Mutating a nanobody against a MarR family regulator

The target is a bacterial MarR family transcriptional regulator.

Target sequence: MLKTVKVHDAVKGEDSISGTGVLVDRLWPRGIAKADLDYDEWFKDVAPSPELRKWWGHDDDSFQEFSRRYRAELDDRESEELTRLLSLAKEGDLTLLFGAADREINHAVVLKDWLEEHLEK

Starting nanobody, numbered sequentially rather than by an antibody scheme: EVKLVESGGGLVQPGGSLRLSCAASGFTVSTADMAWYRQTPGKQRDLVADISSEGYTDYGDSVKGRFTISRDNTKNTVYLQMNSLKPEDTAVYYCTAVYKESPTSLSSGLSWGQGTQVTVSS

In silico complex, binder last:
């Protein structure tokens, strides 16, 4: 089972980490003390490239194009972190932790959908 | 041991300039995503500027055009050039690093420096 959880909700107890908790942001989330977040791994290199992140600027109007570009990056990515993430998703419950303000418009939602598609192959 | 040491803070008049340095040891800055945060008493730390391992830079809206983040790989050091300083730039400035915990680790680590005080006052 895959889910996405905003790190601030996990720290407040308003949401919970199921199975393996993996932080998928490139930078440490704002306003979160490391001691307060109970995550297992931080795979920063599965996050969107710095170039794509700068282009997107978290503009809701361009989220569809961002999603398309990020999926293209994931399709082409030959990273051990992404391979390990797929393995974790196959083995059990996996929670993708993210810091973005919008719980529905963010890269972790795109990554979750991408992983689910690759599990069903 | 990963260690970050900030320096270059001080007292400066509005409109002045300062250059902060963040000397790193225990990892190579060119393989890490580096950032500067700042904090005023009673508030959360705000992201000021970041530089990716690939060299891409980004800035907070309030400092864009006035601050420049840069990296010197030969000195294993990251800089924040702060120009046209304003009283609202007064804060403790922290350097951070997101790096691989070992050459073979998949998981990332986080380190913070101890901070350097910047005070902008007439």
């Amino acid at each position: 089972m895959l889910k996405t959880v905003k790190v601030h909700d996990a720290v407040k107890g308003e949401d919970s980490i199921s199975g393996t908790g993996v932080l998928v942001d490139r930078l440490w989330p704002r306003g979160i003390a490391k001691a307060d977040l109970d995550y297992d791994e931080w795979f920063k290199d599965v996050a969107p490239s710095p170039e794509l992140r700068k282009w997107w600027g978290h503009d809701d109007d361009s989220f569809q194009e961002f999603s398309r570009r990020y999926r293209a990056e994931l399709d082409d990515r030959e990273s051990e972190e992404l391979t390990r993430l797929l393995s974790l998703a196959k083995e059990g419950d996996l929670t993708l932790l993210f810091g973005a303000a919008d719980r529905e418009i963010n890269h972790a939602v795109v990554l979750k959908d991408w992983l689910e598609e690759h599990l069903e192959k | 041991e990963v260690k970050l040491v900030e320096s270059g803070g001080g007292l400066v008049q509005p409109g002045g300039s300062l250059r902060l340095s963040c000397a790193a040891s225990g990892f190579t800055v060119s393989t890490a995503d580096m950032a500067w945060y700042r904090q005023t008493p009673g508030k959360q730390r705000d992201l000021v500027a970041d530089i990716s391992s690939e060299g891409y830079t980004d800035y907070g809206d309030s400092v864009k055009g006035r601050f420049t983040i840069s990296r010197d790989n030969t000195k294993n050091t990251v800089y924040l050039q702060m120009n046209s300083l304003k009283p609202e730039d007064t804060a403790v400035y922290y350097c951070t690093a997101v790096y691989k915990e070992s050459p073979t680790s998949l998981s990332s680590g986080l380190s913070w420096g101890q901070g350097t005080q910047v005070t902008v006052s007439s």

Every structure and binding change here is a computed prediction, unconfirmed by measurement.

Is predicted binding worse or better with aspartate in place of the binder's Ser108? Worse. This CDR3 serine forms a backbone hydrogen bond with target Trp42 and rests against Trp42 and Lys44. The variant has no reliable pose to explain the loss, and the starting design remains the baseline.

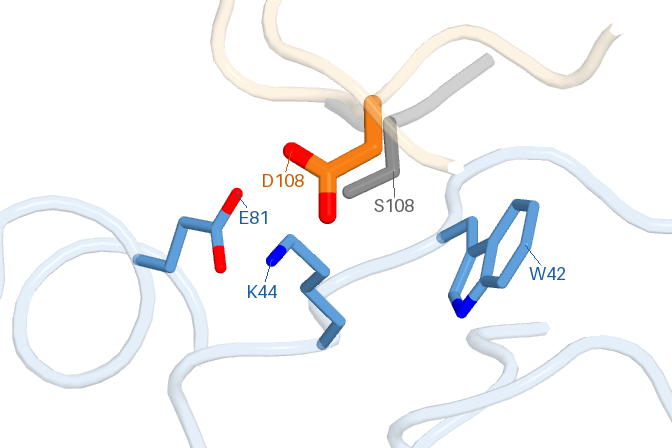
Aspartate (orange) in place of Ser108 (gray), with target Trp42, Lys44 and Glu81 in blue. Each close-up shows one of several predicted models, with close polar atoms joined by dashes; the text follows the consensus of the predictions, so the two can differ.

What would you expect from phenylalanine in place of the binder's Val98, tryptophan in place of Ser107 and glutamate in place of Ser108? Expect much weaker binding. The original CDR3 residues all contact target Trp42, so larger side chains may crowd that patch, though no single mutation can be blamed. None is kept.

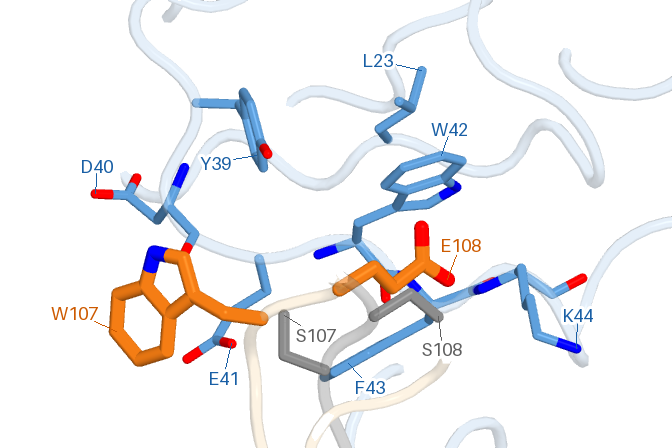
Tryptophan in place of Ser107 and glutamate in place of Ser108, laid onto the baseline pose beside target Glu41, Trp42 and Lys44.

In which direction does alanine in place of the binder's Tyr56 push predicted binding? Downward. This CDR2 tyrosine lies against Pro50 and Glu51 on a target helix and hydrogen-bonds to Glu51. Alanine lacks both ring and hydroxyl, and probably leaves that surface less covered. Tyrosine stays.

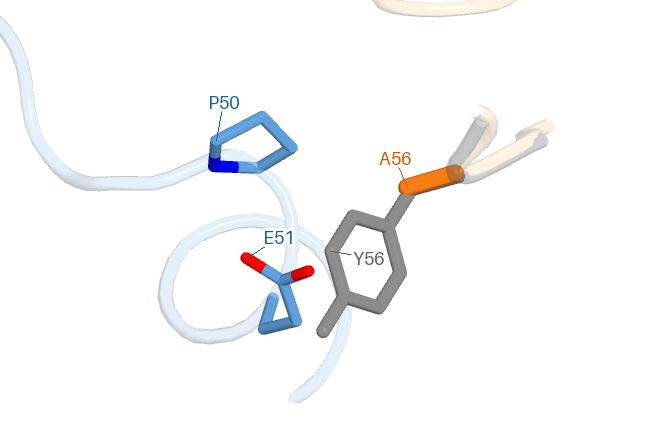
Alanine in place of Tyr56, with target Pro50 and Glu51.

Does predicted binding go down with glycine in place of the binder's Ser52? Yes, it goes down. The serine, also in CDR2, sits against target Pro50. Glycine may give up that contact and loosen the loop, and the baseline is unchanged.

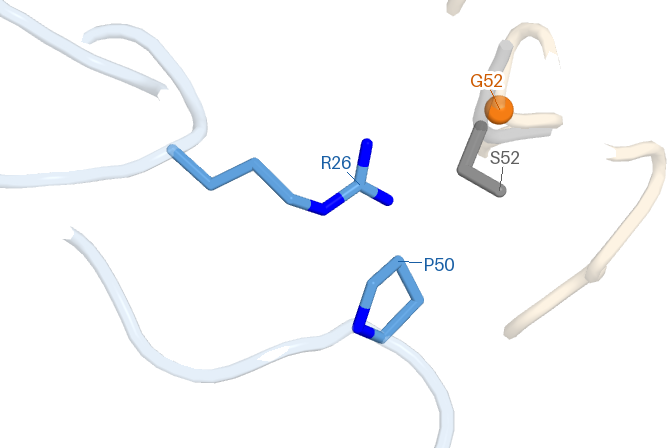
Glycine in place of Ser52, with target Arg26 and Pro50.

Is modelled binding worse or better with methionine in place of the binder's Ser108? Far worse, so it is dropped. The variant cannot be placed on the target with confidence. A long side chain may fit poorly where serine nestles against target Trp42 and Lys44.

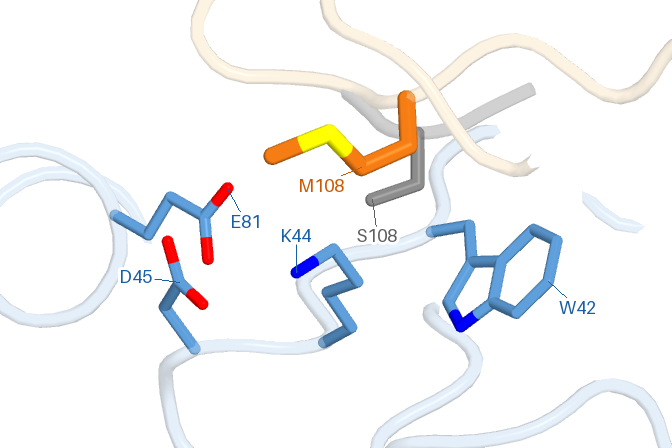
Methionine in place of Ser108, with target Trp42, Lys44, Asp45 and Glu81.

What would you expect from arginine in place of the binder's Glu54? Expect weaker binding. This CDR2 glutamate forms a salt bridge with target Arg26, and reversing its charge probably turns attraction into repulsion. The baseline keeps glutamate.

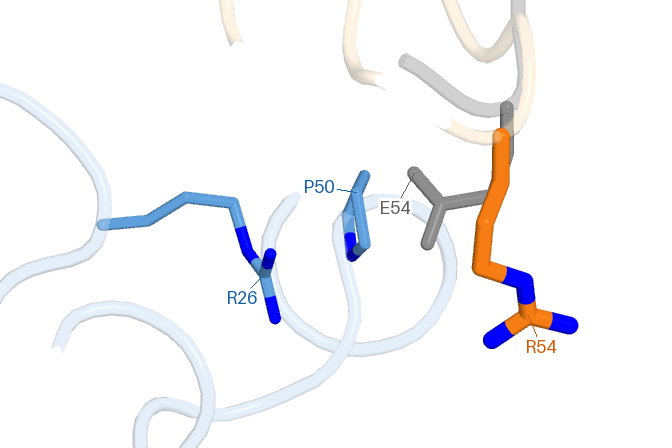
Arginine in place of Glu54, with target Arg26 and Pro50.

In which direction does threonine in place of the binder's Gly109 push predicted binding? Upward. The CDR3 glycine only grazes target Trp42, whereas threonine hydrogen-bonds to target Lys34. Elsewhere, binder Asp33 and Asp50 lose their packing against target Arg26 and Leu27, respectively, and binder Tyr37 loses its hydrogen bond to the target's Trp28 backbone. The new bond, perhaps with a stiffer loop, seems to outweigh these losses. This variant becomes the baseline.

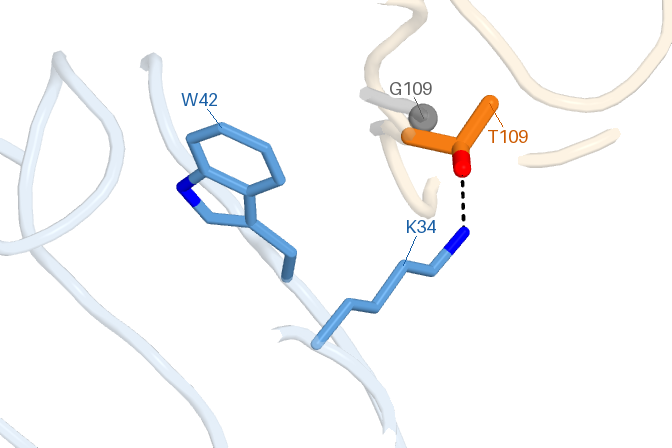
Threonine in place of Gly109, with target Lys34 and Trp42.

Does computed binding fall with glutamine in place of the binder's Asp33? Yes, steeply. This CDR1 aspartate forms salt bridges with target Arg26 and Lys44. Glutamine is polar but neutral, so the missing charge is a likely cause. Aspartate stays.

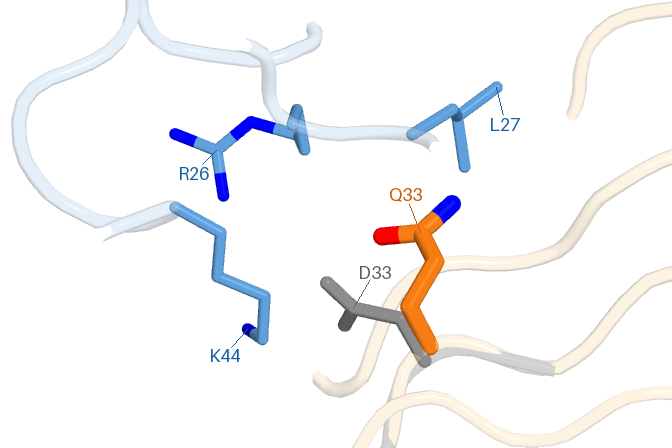
Glutamine in place of Asp33, with target Arg26, Leu27 and Lys44.

Is predicted binding worse or better with methionine in place of the binder's Asp50? Better. In the current baseline, this CDR2 aspartate hardly reaches target Leu27, while methionine settles against it. A flexible, nonpolar side chain plausibly suits leucine better than a charged one does. Methionine joins Thr109 in the baseline.

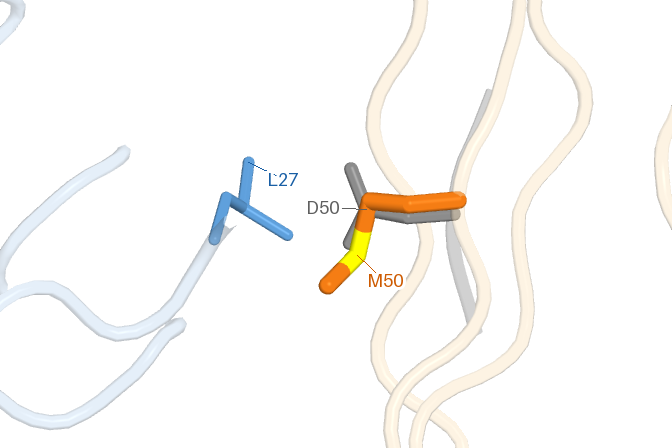
Methionine in place of Asp50, with target Leu27.

What would you expect from serine in place of the binder's Asp33? Expect far weaker binding. The aspartate pairs with target Arg26 and Lys44 and now also leans on Lys44. A longer and a shorter neutral replacement have both fared badly, which points to a need for negative charge. The baseline stands.

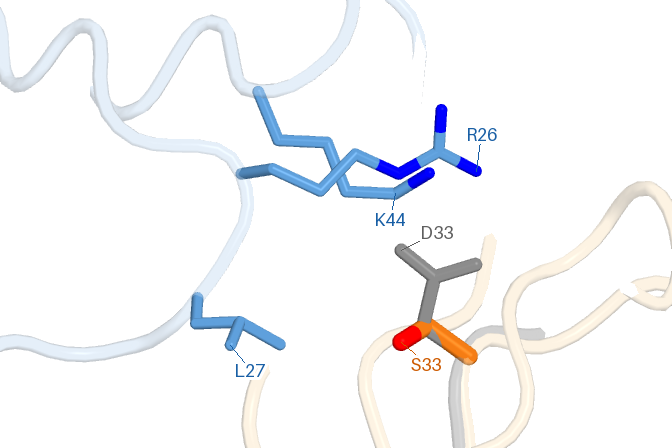
Serine in place of Asp33, laid onto the baseline pose beside target Arg26, Leu27 and Lys44.

In which direction does alanine in place of the binder's Ser107 push modelled binding? Sharply downward. The serine touches target Glu41 and hydrogen-bonds to it and to the Trp42 backbone. Alanine differs only in lacking the hydroxyl, suggesting that this group helps anchor CDR3. Serine is retained.

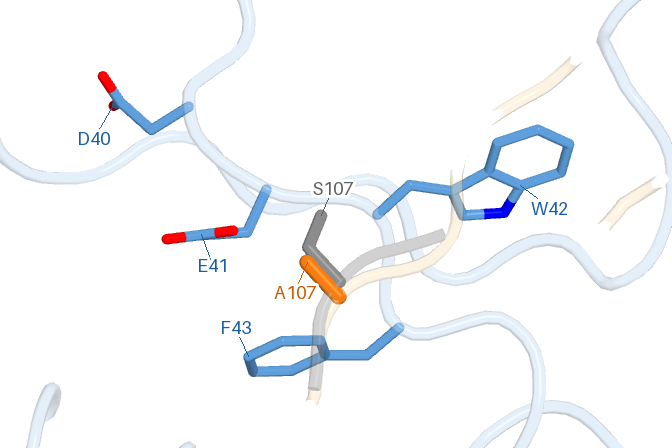
Alanine in place of Ser107, with target Asp40, Glu41, Trp42 and Phe43.

Does predicted binding go down with aspartate in place of the binder's Ser108 on the current baseline? No, it goes up instead, and the mutation is kept. Aspartate preserves serine's contacts with target Trp42 and Lys44 and adds a hydrogen bond to the Lys44 backbone. It sits near the like-charged target Asp45, but binder Lys100 gains a salt bridge to that residue, which may offset the repulsion. The same mutation hurt before Thr109 and Met50 arrived, so its value appears to depend on the rest of the binder.

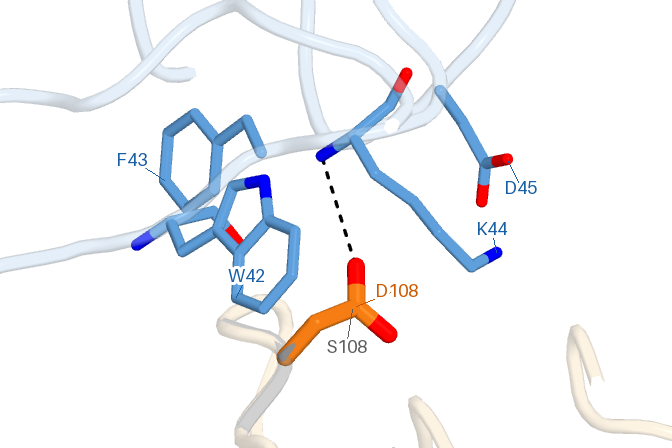
Aspartate in place of Ser108, with target Trp42, Phe43, Lys44 and Asp45.

Is computed binding worse or better with aspartate back in place of the binder's Met50? Far worse. Aspartate still contacts target Leu27 and even forms a salt bridge with Arg53, but binder Thr109 loses its hydrogen bond to target Lys34. The bridge apparently cannot make up for that bond and methionine's nonpolar surface. Methionine stays.

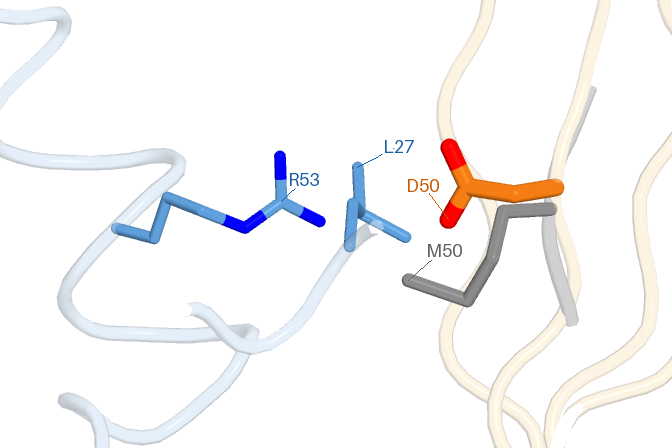
Aspartate in place of Met50, with target Leu27 and Arg53.

What would you expect from glutamine in place of the binder's Ser53, alanine in place of Tyr56 and isoleucine in place of Asp58? Expect stronger binding. Ser53 only brushes target Arg26, whereas glutamine hydrogen-bonds to target Lys44. Alanine keeps contact with target Pro50 but lets go of Glu51, and isoleucine trades a salt bridge with target Arg53 for packing against Pro50. Alanine alone hurt earlier, so its CDR2 neighbours may compensate, although their contributions cannot be separated. All three enter the baseline.

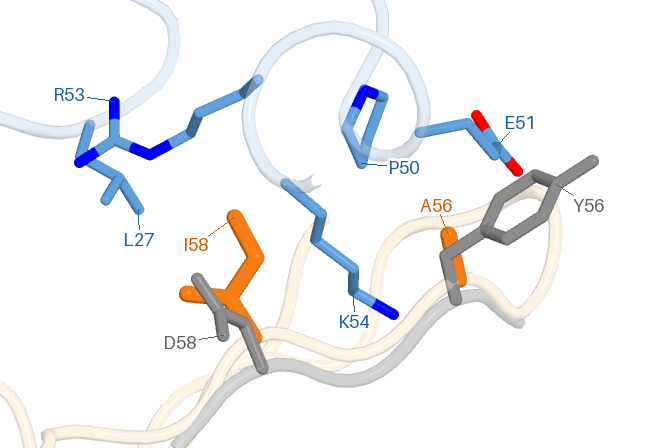
Alanine in place of Tyr56 and isoleucine in place of Asp58, with target Pro50, Glu51 and Arg53.

In which direction do glycine in place of the binder's Ser52, asparagine in place of Thr57 and arginine in place of Lys100 push predicted binding? Far downward, and none is kept. In the baseline, Ser52 skims target Arg26 and Pro50, the Thr57 backbone hydrogen-bonds to target Lys54, and Lys100 forms salt bridges with target Asp45 and Glu81. A reshaped CDR2 or disturbed charge pairing in CDR3 could be responsible, but no dependable structure distinguishes them.

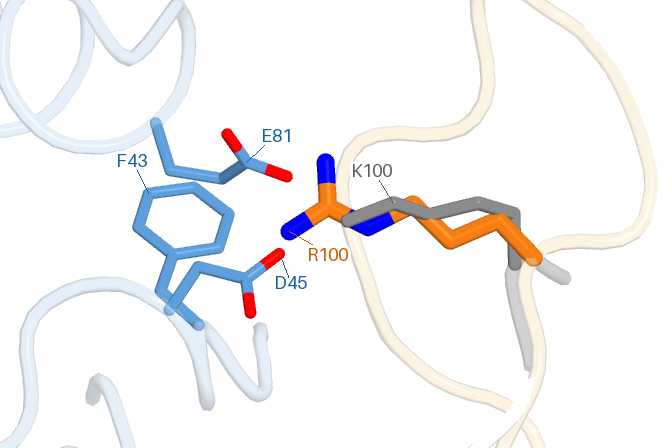
Arginine in place of Lys100, laid onto the baseline pose beside target Phe43, Asp45 and Glu81.

Does modelled binding drop with aspartate in place of the binder's Glu54? No, it stays about level. Glutamate pairs with target Arg26 but also lies near the like-charged Asp45, while the shorter aspartate makes no lasting target contact. The lost attraction and repulsion may roughly cancel. The baseline keeps glutamate.

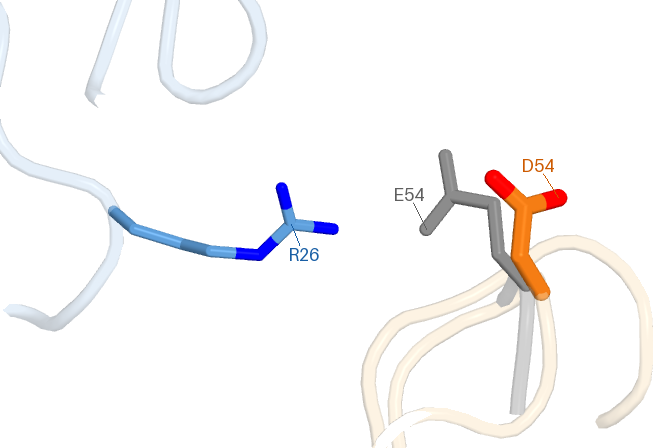
Aspartate in place of Glu54, with target Arg26.

The best design carries Met50, Gln53, Ala56, Ile58, Asp108 and Thr109, and is predicted to bind far better than the starting nanobody, with a confidently modelled interface.

Final sequence: EVKLVESGGGLVQPGGSLRLSCAASGFTVSTADMAWYRQTPGKQRDLVAMISQEGATIYGDSVKGRFTISRDNTKNTVYLQMNSLKPEDTAVYYCTAVYKESPTSLSDTLSWGQGTQVTVSS

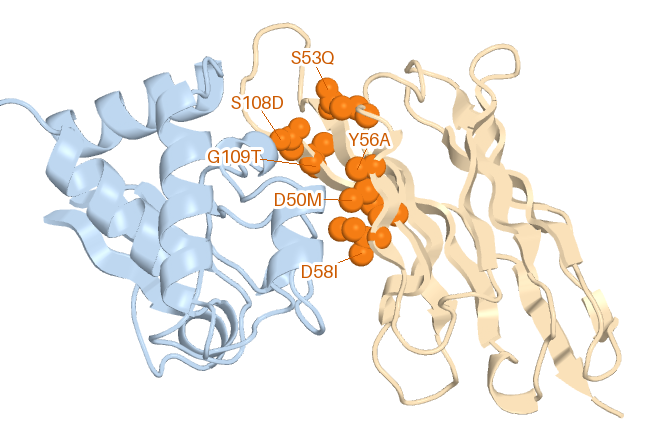
The final complex, with the target pale blue, the binder pale orange and the mutated side chains as orange spheres.

The predictions favor a binder whose CDR3 follows the target from Glu41 to Asp45. That means a hydroxyl at binder position 107 for target Glu41, a compact residue at 108 that pairs backbones with target Trp42, and threonine at 109 for target Lys34. Aspartate at 108 helps only with the later baseline. Binder Val98, Leu106 and Leu110 supply nonpolar packing, and Lys100 meets target Asp45 and Glu81, though none of these four is tested alone.

In the other loops, the predictions favor a negative charge at binder position 33 beside target Arg26 and Lys44, an acidic residue at 54, and methionine at 50 against target Leu27. Binder Gln53, Ala56 and Ile58 are favored as a set, reaching target Lys44 and covering Pro50. The changes to avoid are neutralizing binder position 33, returning aspartate to 50, placing glycine at 52 or arginine at 54, removing the hydroxyl at 107, and putting a long side chain at 108.